# Fitting a minibinder to a hotdog fold thioesterase

How does a small protein grip a surface where greasy side chains, exposed backbone and charges lie side by side? Covering nonpolar groups is usually favorable, but polar groups stripped of water need new partners. That is the problem posed by this site on a hotdog fold thioesterase from Gammaproteobacteria.

Target sequence: MNQRIQGGIEKVLGIKVIAVGPDFICGEMPVDERTHQPFGVLHGGASIVLAETLGSWASYLISCDDPEARVAGIEVSGSHVWTVRSGTVTGIARPVRLGRSLHFWRIDIRDDENNLCCAAKLTVKVGSGRNPGG

Starting 68-residue minibinder: MSEREQIRRDARRFAFLLRHQGYRLRVRELPDGTIVINLDNGAVLVMRADGIDLYQYRNGEKVRRHIN

Folding the sequences together gives this model.
Amino acid sequence: MNQRIQGGIEKVLGIKVIAVGPDFICGEMPVDERTHQPFGVLHGGASIVLAETLGSWASYLISCDDPEARVAGIEVSGSHVWTVRSGTVTGIARPVRLGRSLHFWRIDIRDDENNLCCAAKLTVKVGSGRNPGG
Amino acid sequence: MSEREQIRRDARRFAFLLRHQGYRLRVRELPDGTIVINLDNGAVLVMRADGIDLYQYRNGEKVRRHIN
């Protein structure tokens, strides 16, 4: 893996991929001072970073047999439907549609009791060269 | 692609990601096609056709999760 995928915000927020399967990628993120908003609950933006991280990794792993392939998230959104104060959230990204140049991901993020906390979507542009989003 | 080849591909992808996240790990394939990944933090991943069992310590206890 090249240096441009070595960490950054996923490391800062403690995001870890915990499973890769044939039709999913699963990761988790702590709910603590790294990911809290000022009043001590999980920041909705942190959930969006988790969603983008998982979907982008999924698109990369599908594409990585082509050394020229590049991936870029071009749209991410999420609905935050449950408050989380502590513990861990787990995200599972599954494909909605995998086209030649666009991948559409659904990412459901749940707390330790399996309550849905964020229902997210990610669109990834897949292309050749340095700037796939172009 | 056979089921066994699919598990191997998924294991290669997963090991690649885990190394990117800073883990040292060891991968074993058992005679029945099960793939076991041992991480340096004590976590163990067991990959089979029906999904992935993750064994890790939480609050001092070894906990199993099945992910599919």
């Amino acid at each position: 893996m090249n240096q441009r995928i070595q960490g950054g915000i996923e490391k800062v927020l403690g995001i870890k991929v915990i499973a890769v399967g044939p039709d999913f990628i699963c990761g988790e993120m702590p709910v603590d001072e790294r990911t809290h908003q000022p009043f001590g609950v999980l920041h909705g933006g942190a959930s969006i970073v988790l969603a983008e991280t998982l979907g982008s990794w999924a698109s990369y792993l599908i594409s990585c047999d082509d050394p020229e392939a590049r991936v870029a998230g071009i749209e991410v959104s999420g609905s935050h439907v449950w408050t989380v104060r502590s513990g861990t959230v787990t995200g599972i990204a599954r494909p909605v549609r995998l086209g030649r140049s666009l991948h559409f991901w659904r990412i459901d993020i749940r707390d330790d009791e399996n309550n849905l906390c964020c229902a997210a979507k990610l669109t990834v542009k897949v292309g050749s060269g340095r700037n796939p989003g172009g | 692609m056979s089921e066994r080849e699919q598990i191997r591909r998924d294991a290669r992808r997963f090991a690649f990601l885990l190394r990117h996240q800073g883990y040292r790990l060891r991968v074993r394939e058992l005679p029945d096609g099960t793939i076991v990944i041992n991480l340096d933090n004590g976590a163990v991943l067991v990959m089979r056709a029906d999904g992935i069992d993750l064994y890790q310590y939480r609050n001092g206890e070894k906990v199993r999760r099945h992910i599919n």

All structures and binding effects described here come from computation, not from measurement.

The binder's first helix lies across target V17 to P22 and reaches target W57 and L61. Its fourth and fifth strands cover target I18 and A19 and approach target E28. Each mutant is made from the running best and compared with it. Residues belong to the binder unless labelled as the target's.

## D10->S

Q: What does D10->S do in the first helix?

A: Predicted affinity rises, and this mutant becomes the running best. Aspartate rests against target G21 and P22, while serine touches only the glycine. F14 also loses contact with target V17. The benefit may come from removing a charge that has no partner on this loop.

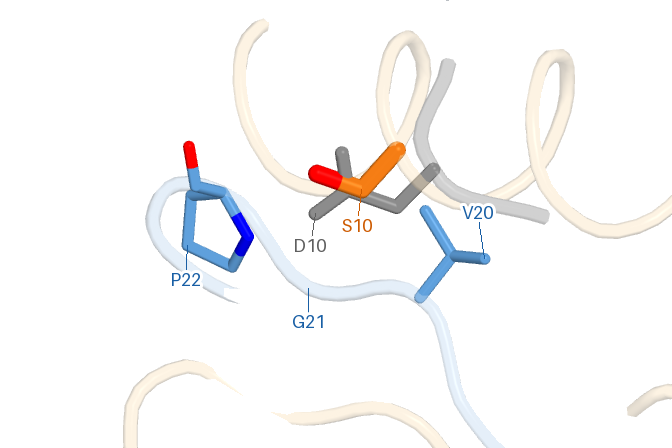
D10->S beside target V20, G21 and P22, with the old side chain gray, the new one orange and the target blue. Dashes in these pictures mark polar contacts in a single prediction; the description keeps to bonds found in a majority of the models.

## I52->V + Q56->R

Q: How does the fourth strand respond to I52->V + Q56->R?

A: The modelled interaction gets much stronger, and both substitutions are carried forward. The smaller valine keeps isoleucine's contact with target A19 but gives up target F24. Where glutamine has no steady partner, arginine forms a salt bridge with target E28. That charge pair is a plausible cause, though neither substitution is tested alone.

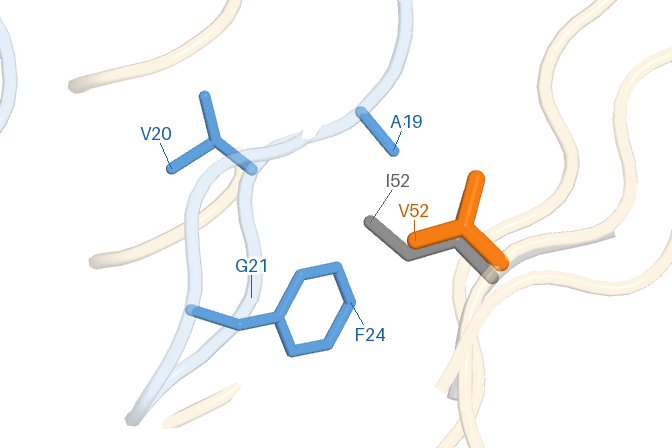
I52->V near target A19, V20, G21 and F24.

## F16->I

Q: What happens when F16->I removes a ring from the helix?

A: It is predicted to be tolerated, and the running best keeps F16. Phenylalanine lies against target Y60 and isoleucine against target L61, so one nonpolar contact may replace another.

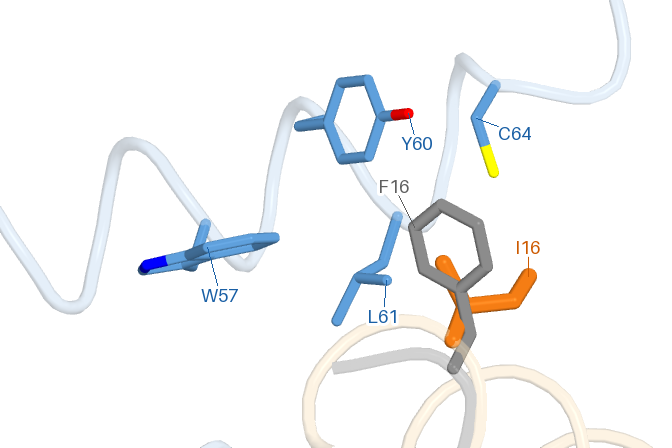
F16->I with target W57, Y60 and L61.

## F14->W

Q: How does F14->W, a larger ring on the helix, fare?

A: Predicted affinity falls sharply, so F14 stays. Phenylalanine covers target I18, A19 and V20, whereas the tryptophan mutant cannot be placed reliably. The indole may be too bulky to sit against this strand.

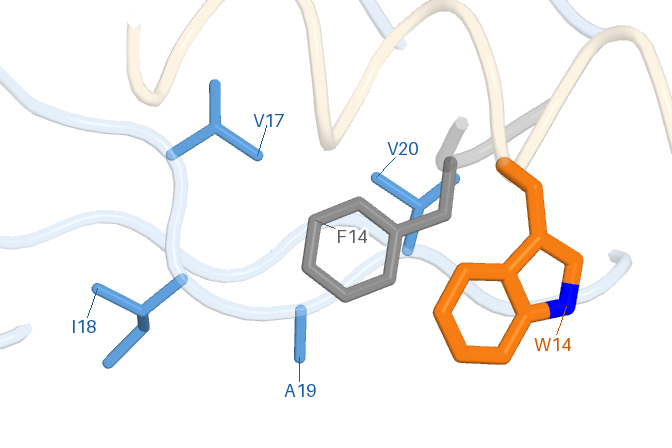
F14->W beside target V17 to V20.

## F14->L

Q: What about the aliphatic substitution F14->L?

A: It is predicted to strengthen binding and joins the running best. Leucine keeps target A19 and V20 but releases target I18, and R13 loses target I62. Meanwhile, Q21 gains contact with target K16 and V17, including a hydrogen bond to the latter's backbone. A smaller nonpolar side chain may let the helix settle better along the strand.

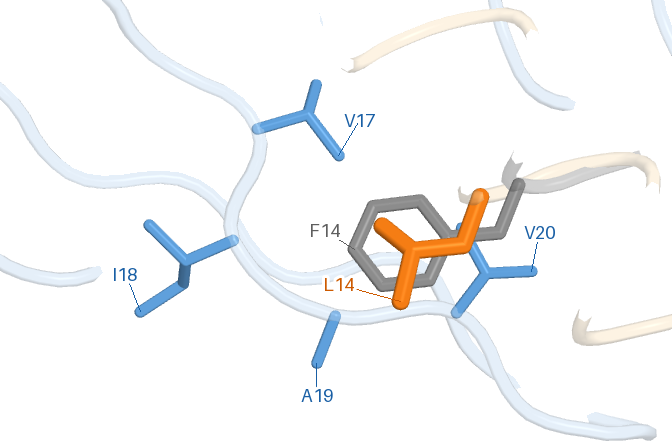
F14->L beside target V17 to V20.

## L14->Y

Q: What follows from placing a phenol here with L14->Y?

A: The modelled interaction gets far weaker, and L14 remains. Tyrosine adds target V17 and I18 to leucine's contacts and hydrogen bonds to the backbone of target I18. However, Q21 loses target K16 and its hydrogen bond to target V17, and F16 loses target W57, although R13 regains target I62. The large ring seems to make its own contacts at the expense of others along the helix.

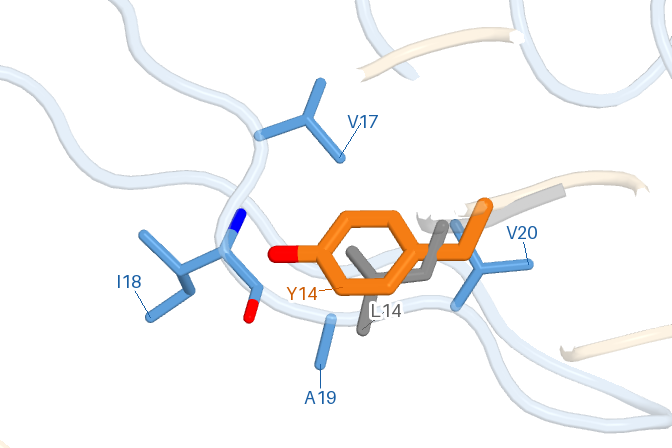
L14->Y beside target V17 to V20.

## R13->H

Q: Does R13->H, one step back along the helix, change anything?

A: Predicted affinity holds about level, so R13 stays. Histidine loses arginine's contact with target V20 but still touches target L61 and hydrogen bonds to its backbone, which may be enough.

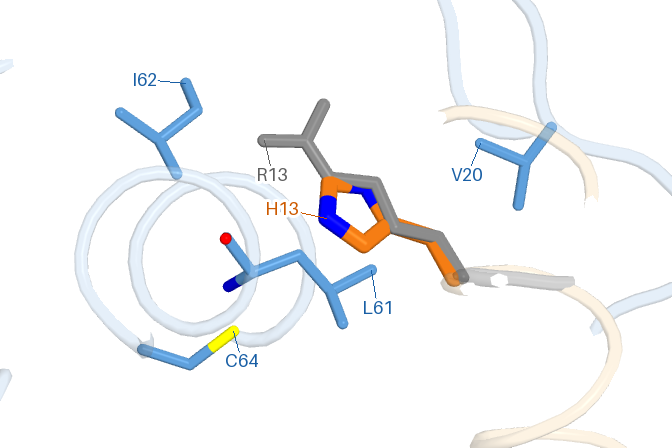
R13->H with target V20, L61 and I62.

## L14->N + F16->D

Q: How does the helix take the polar pair L14->N + F16->D?

A: The pair is predicted to be severely damaging and is dropped. In the running best, L14 touches target A19 and V20, and F16 meets target M1, W57 and Y60. The mutant has no dependable bound arrangement. Burying polar groups against these surfaces is probably costly, but the two effects cannot be separated.

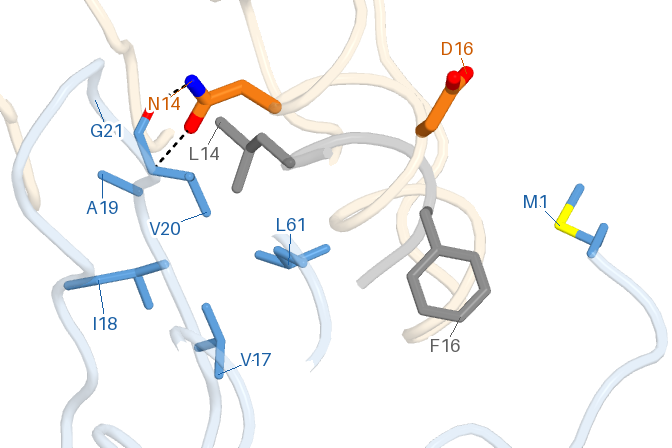
L14->N + F16->D near target M1, V17 to G21 and L61.

## R65->S

Q: What does R65->S do on the fifth strand?

A: The modelled interaction is about as strong, and the running best stands. Arginine forms a salt bridge with target E28 and a hydrogen bond with target T90. Serine holds neither, and I67 loses target I18. Perhaps exposed polar contacts add little because water competes for them.

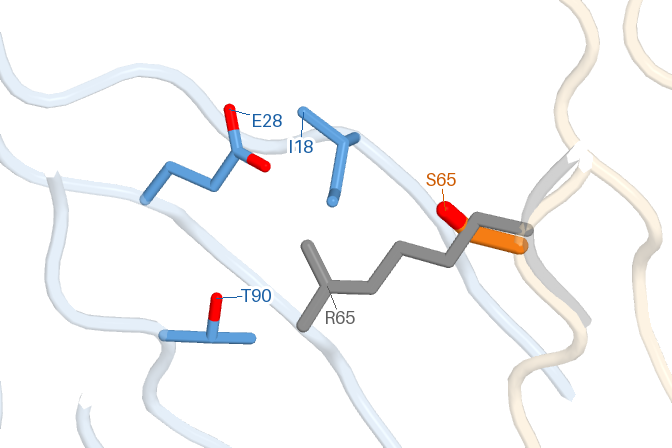
R65->S with target I18, E28 and T90.

## R13->W

Q: What comes of putting an indole on the helix with R13->W?

A: Predicted affinity hardly moves, and R13 is retained. Tryptophan keeps target V20 and L61 and adds target I62, but loses the hydrogen bond to the backbone of target L61. S10 gains one to the backbone of target G21, so gains and losses may cancel.

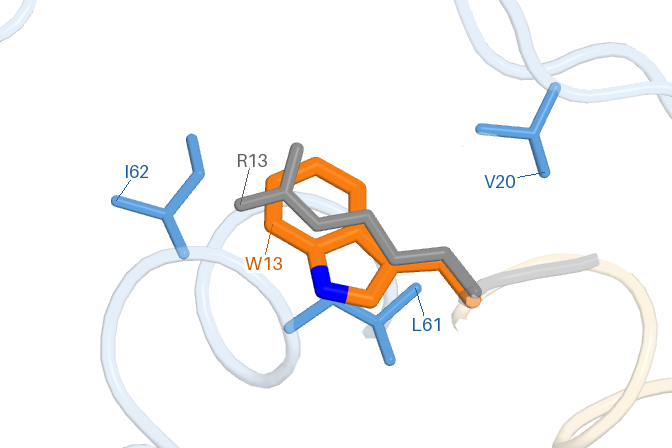
R13->W with target V20, L61 and I62.

## R65->Q

Q: How does R65->Q, a neutral amide on the fifth strand, compare?

A: This substitution is predicted to be tolerated but is not carried forward. Glutamine only grazes target I18 and T90, giving up arginine's polar bonds. R58 picks up a salt bridge with target E28, which may compensate.

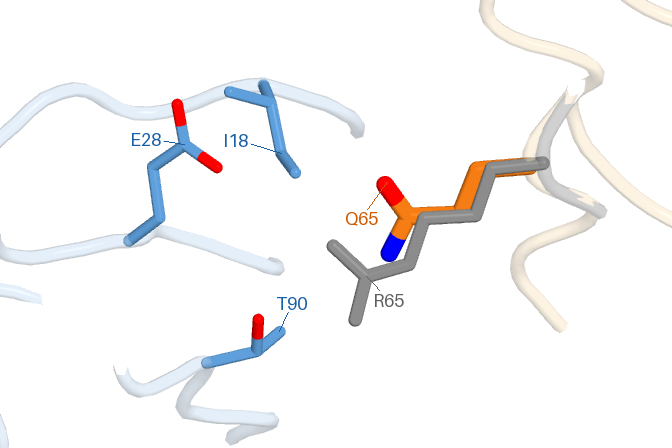
R65->Q with target I18, E28 and T90.

## L17->P + H20->Y

Q: What is the effect of L17->P + H20->Y in the helix?

A: Predicted binding is essentially unchanged, and neither is kept. Proline meets target V17, W57 and L61, as leucine does. Tyrosine preserves histidine's contact with target W57, adds target I5 and hydrogen bonds to target E10. Proline usually strains a helix, so the pair could conceal opposing effects.

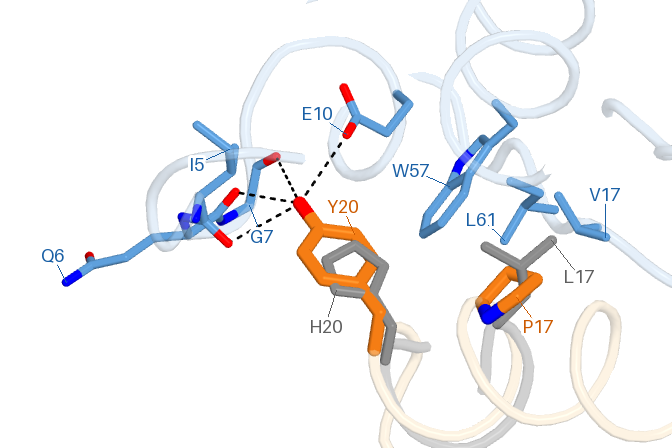
L17->P + H20->Y among target I5, E10, V17, W57 and L61.

## L54->A

Q: What happens when L54->A shortens a side chain on the fourth strand?

A: Predicted affinity decreases steeply, so L54 stays. Leucine rests on target I18, and the alanine mutant yields no trustworthy complex. A methyl group is probably too short to preserve this hydrophobic contact, though leucine may also support the binder's own fold.

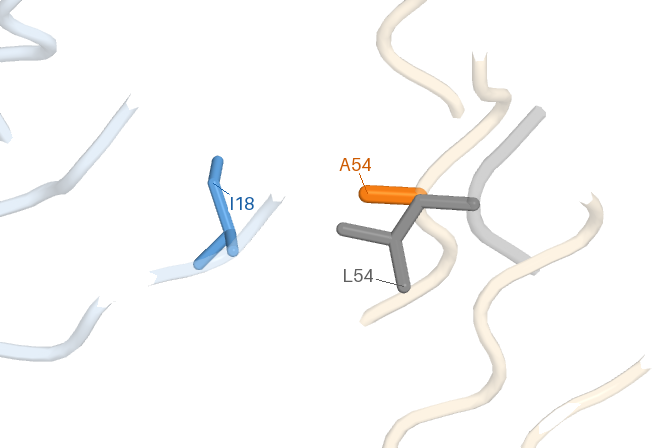
L54->A opposite target I18.

## L14->P + H20->D

Q: How does the helix respond to L14->P + H20->D?

A: Together they are predicted to weaken binding greatly, and both are discarded. L14 covers target A19 and V20, and H20 leans on target W57, but the mutant's position is uncertain. Proline could distort the helix, aspartate could suit the aromatic surface poorly, or both.

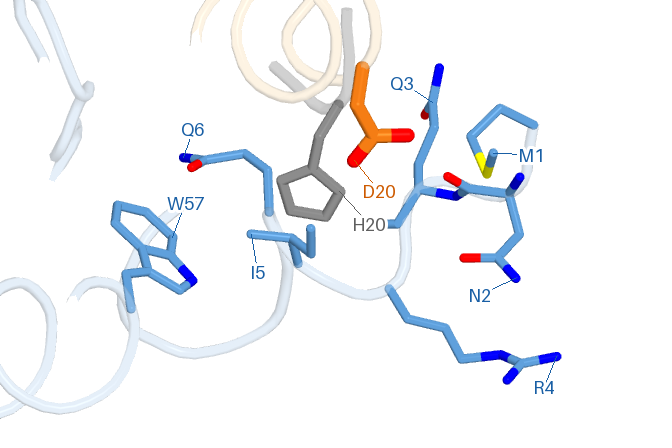
H20->D near target M1 to Q6 and W57.

## L14->W + N68->Y

Q: What do two aromatics, L14->W + N68->Y, do in the helix and at the chain's end?

A: The modelled interaction gets much weaker, leaving the running best unchanged. Beforehand, L14 touches target A19 and V20, and the N68 backbone hydrogen bonds to target R94. The mutant cannot be positioned with confidence. Tryptophan at 14 is already predicted to be very damaging alone, so this says little about tyrosine at 68.

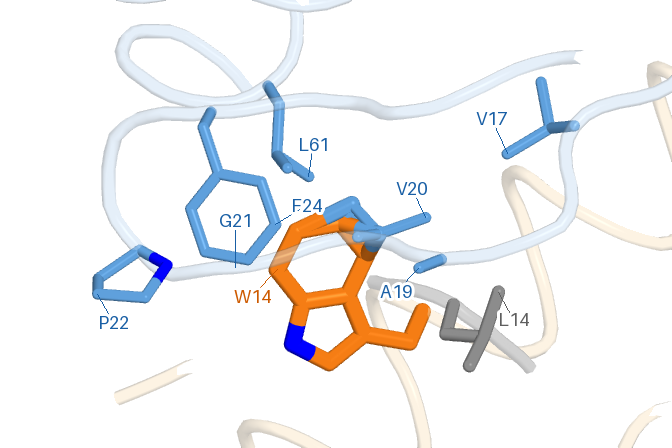
L14->W among target V17, A19, V20, F24 and L61.

## H20->L

Q: Where does the helix substitution H20->L lead?

A: It is predicted to be neutral, and H20 remains. Both side chains lie against target W57, suggesting that this contact does not require histidine's ring.

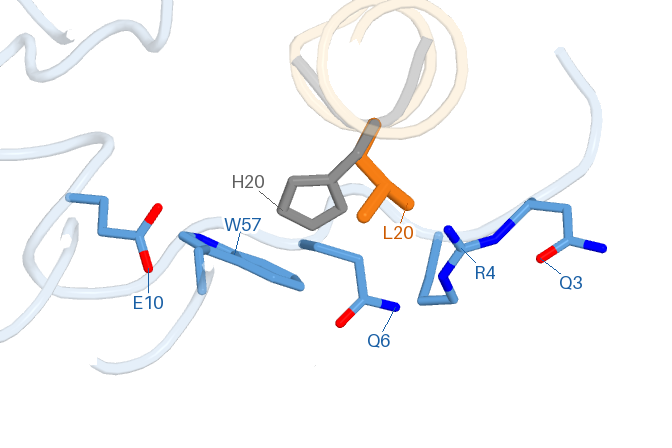
H20->L with target Q6, E10 and W57.

## L14->E

Q: What does a negative charge, introduced by L14->E, do against the target strand?

A: Predicted affinity falls, and leucine is kept. Glutamate still touches target A19 and V20 and adds hydrogen bonds to their backbone. These probably fail to repay the cost of taking a carboxylate out of water.

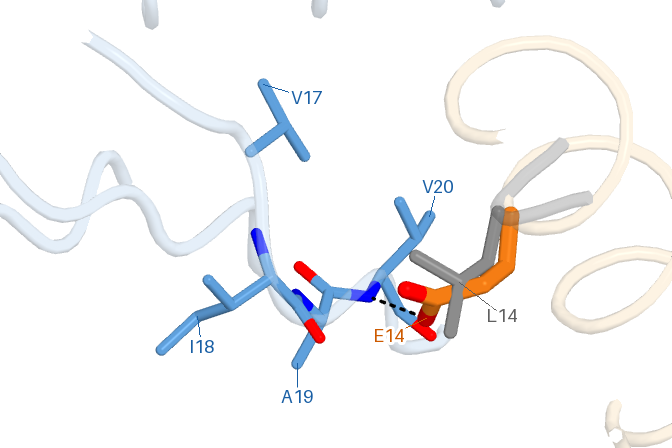
L14->E beside target V17 to V20.

## Y23->F

Q: Does removing a loop hydroxyl with Y23->F matter?

A: Predicted affinity stays about the same, so Y23 is retained. Either ring only brushes target K16, and the hydroxyl appears to contribute little.

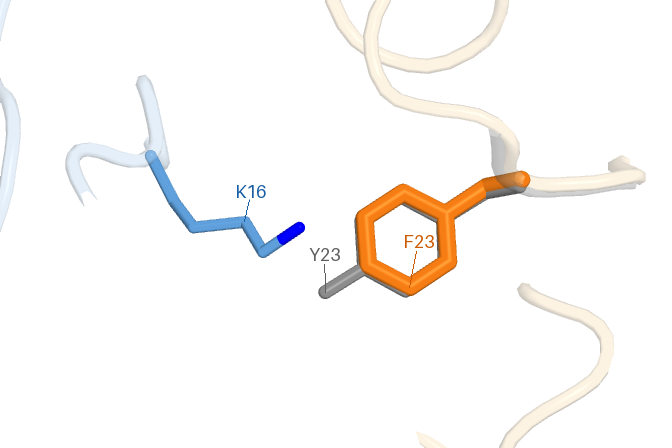
Y23->F next to target K16.

## D10->S + F14->L + I52->V + Q56->R

The overall best design carries these four substitutions. Its interface is modelled with confidence, and its predicted binding is much stronger than that of the starting design.

Final sequence: MSEREQIRRSARRLAFLLRHQGYRLRVRELPDGTIVINLDNGAVLVMRADGVDLYRYRNGEKVRRHIN

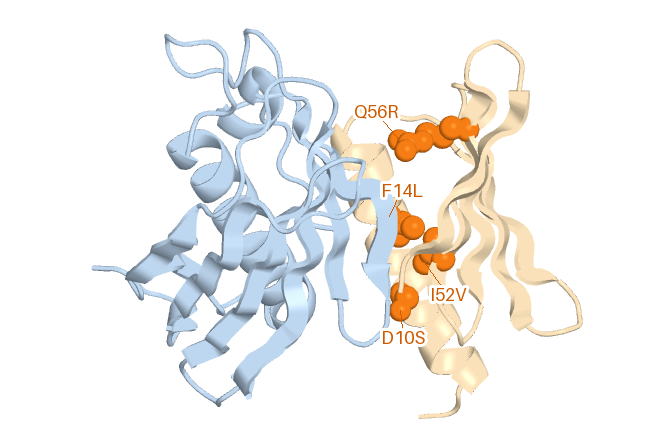
The final complex, with the target pale blue, the binder pale orange and the substituted side chains as orange spheres.

## What this target wants

The predictions favor close nonpolar packing on target I18, A19 and V20, supplied by L14, V52, L54 and I67. At position 14, leucine does best, ahead of phenylalanine, while tyrosine, tryptophan and glutamate are predicted to be damaging. Position 54 appears to need a hydrophobic side chain longer than alanine.

Around that center, the favored design has a small, neutral residue at 10, Q21 hydrogen bonded to the backbone of target V17, and R56 paired with target E28, although R56 is only tested together with V52. F16, L17 and H20 cover target W57. Positions 13, 16, 20, 23 and 65 accept the single substitutions tried, while Q21 and I67 are never varied.

The predictions argue against excess bulk or charge at 14, even when it adds hydrogen bonds, and against trimming 54. They favor the side chain that lets the whole interface fit over the one that makes the most contacts itself.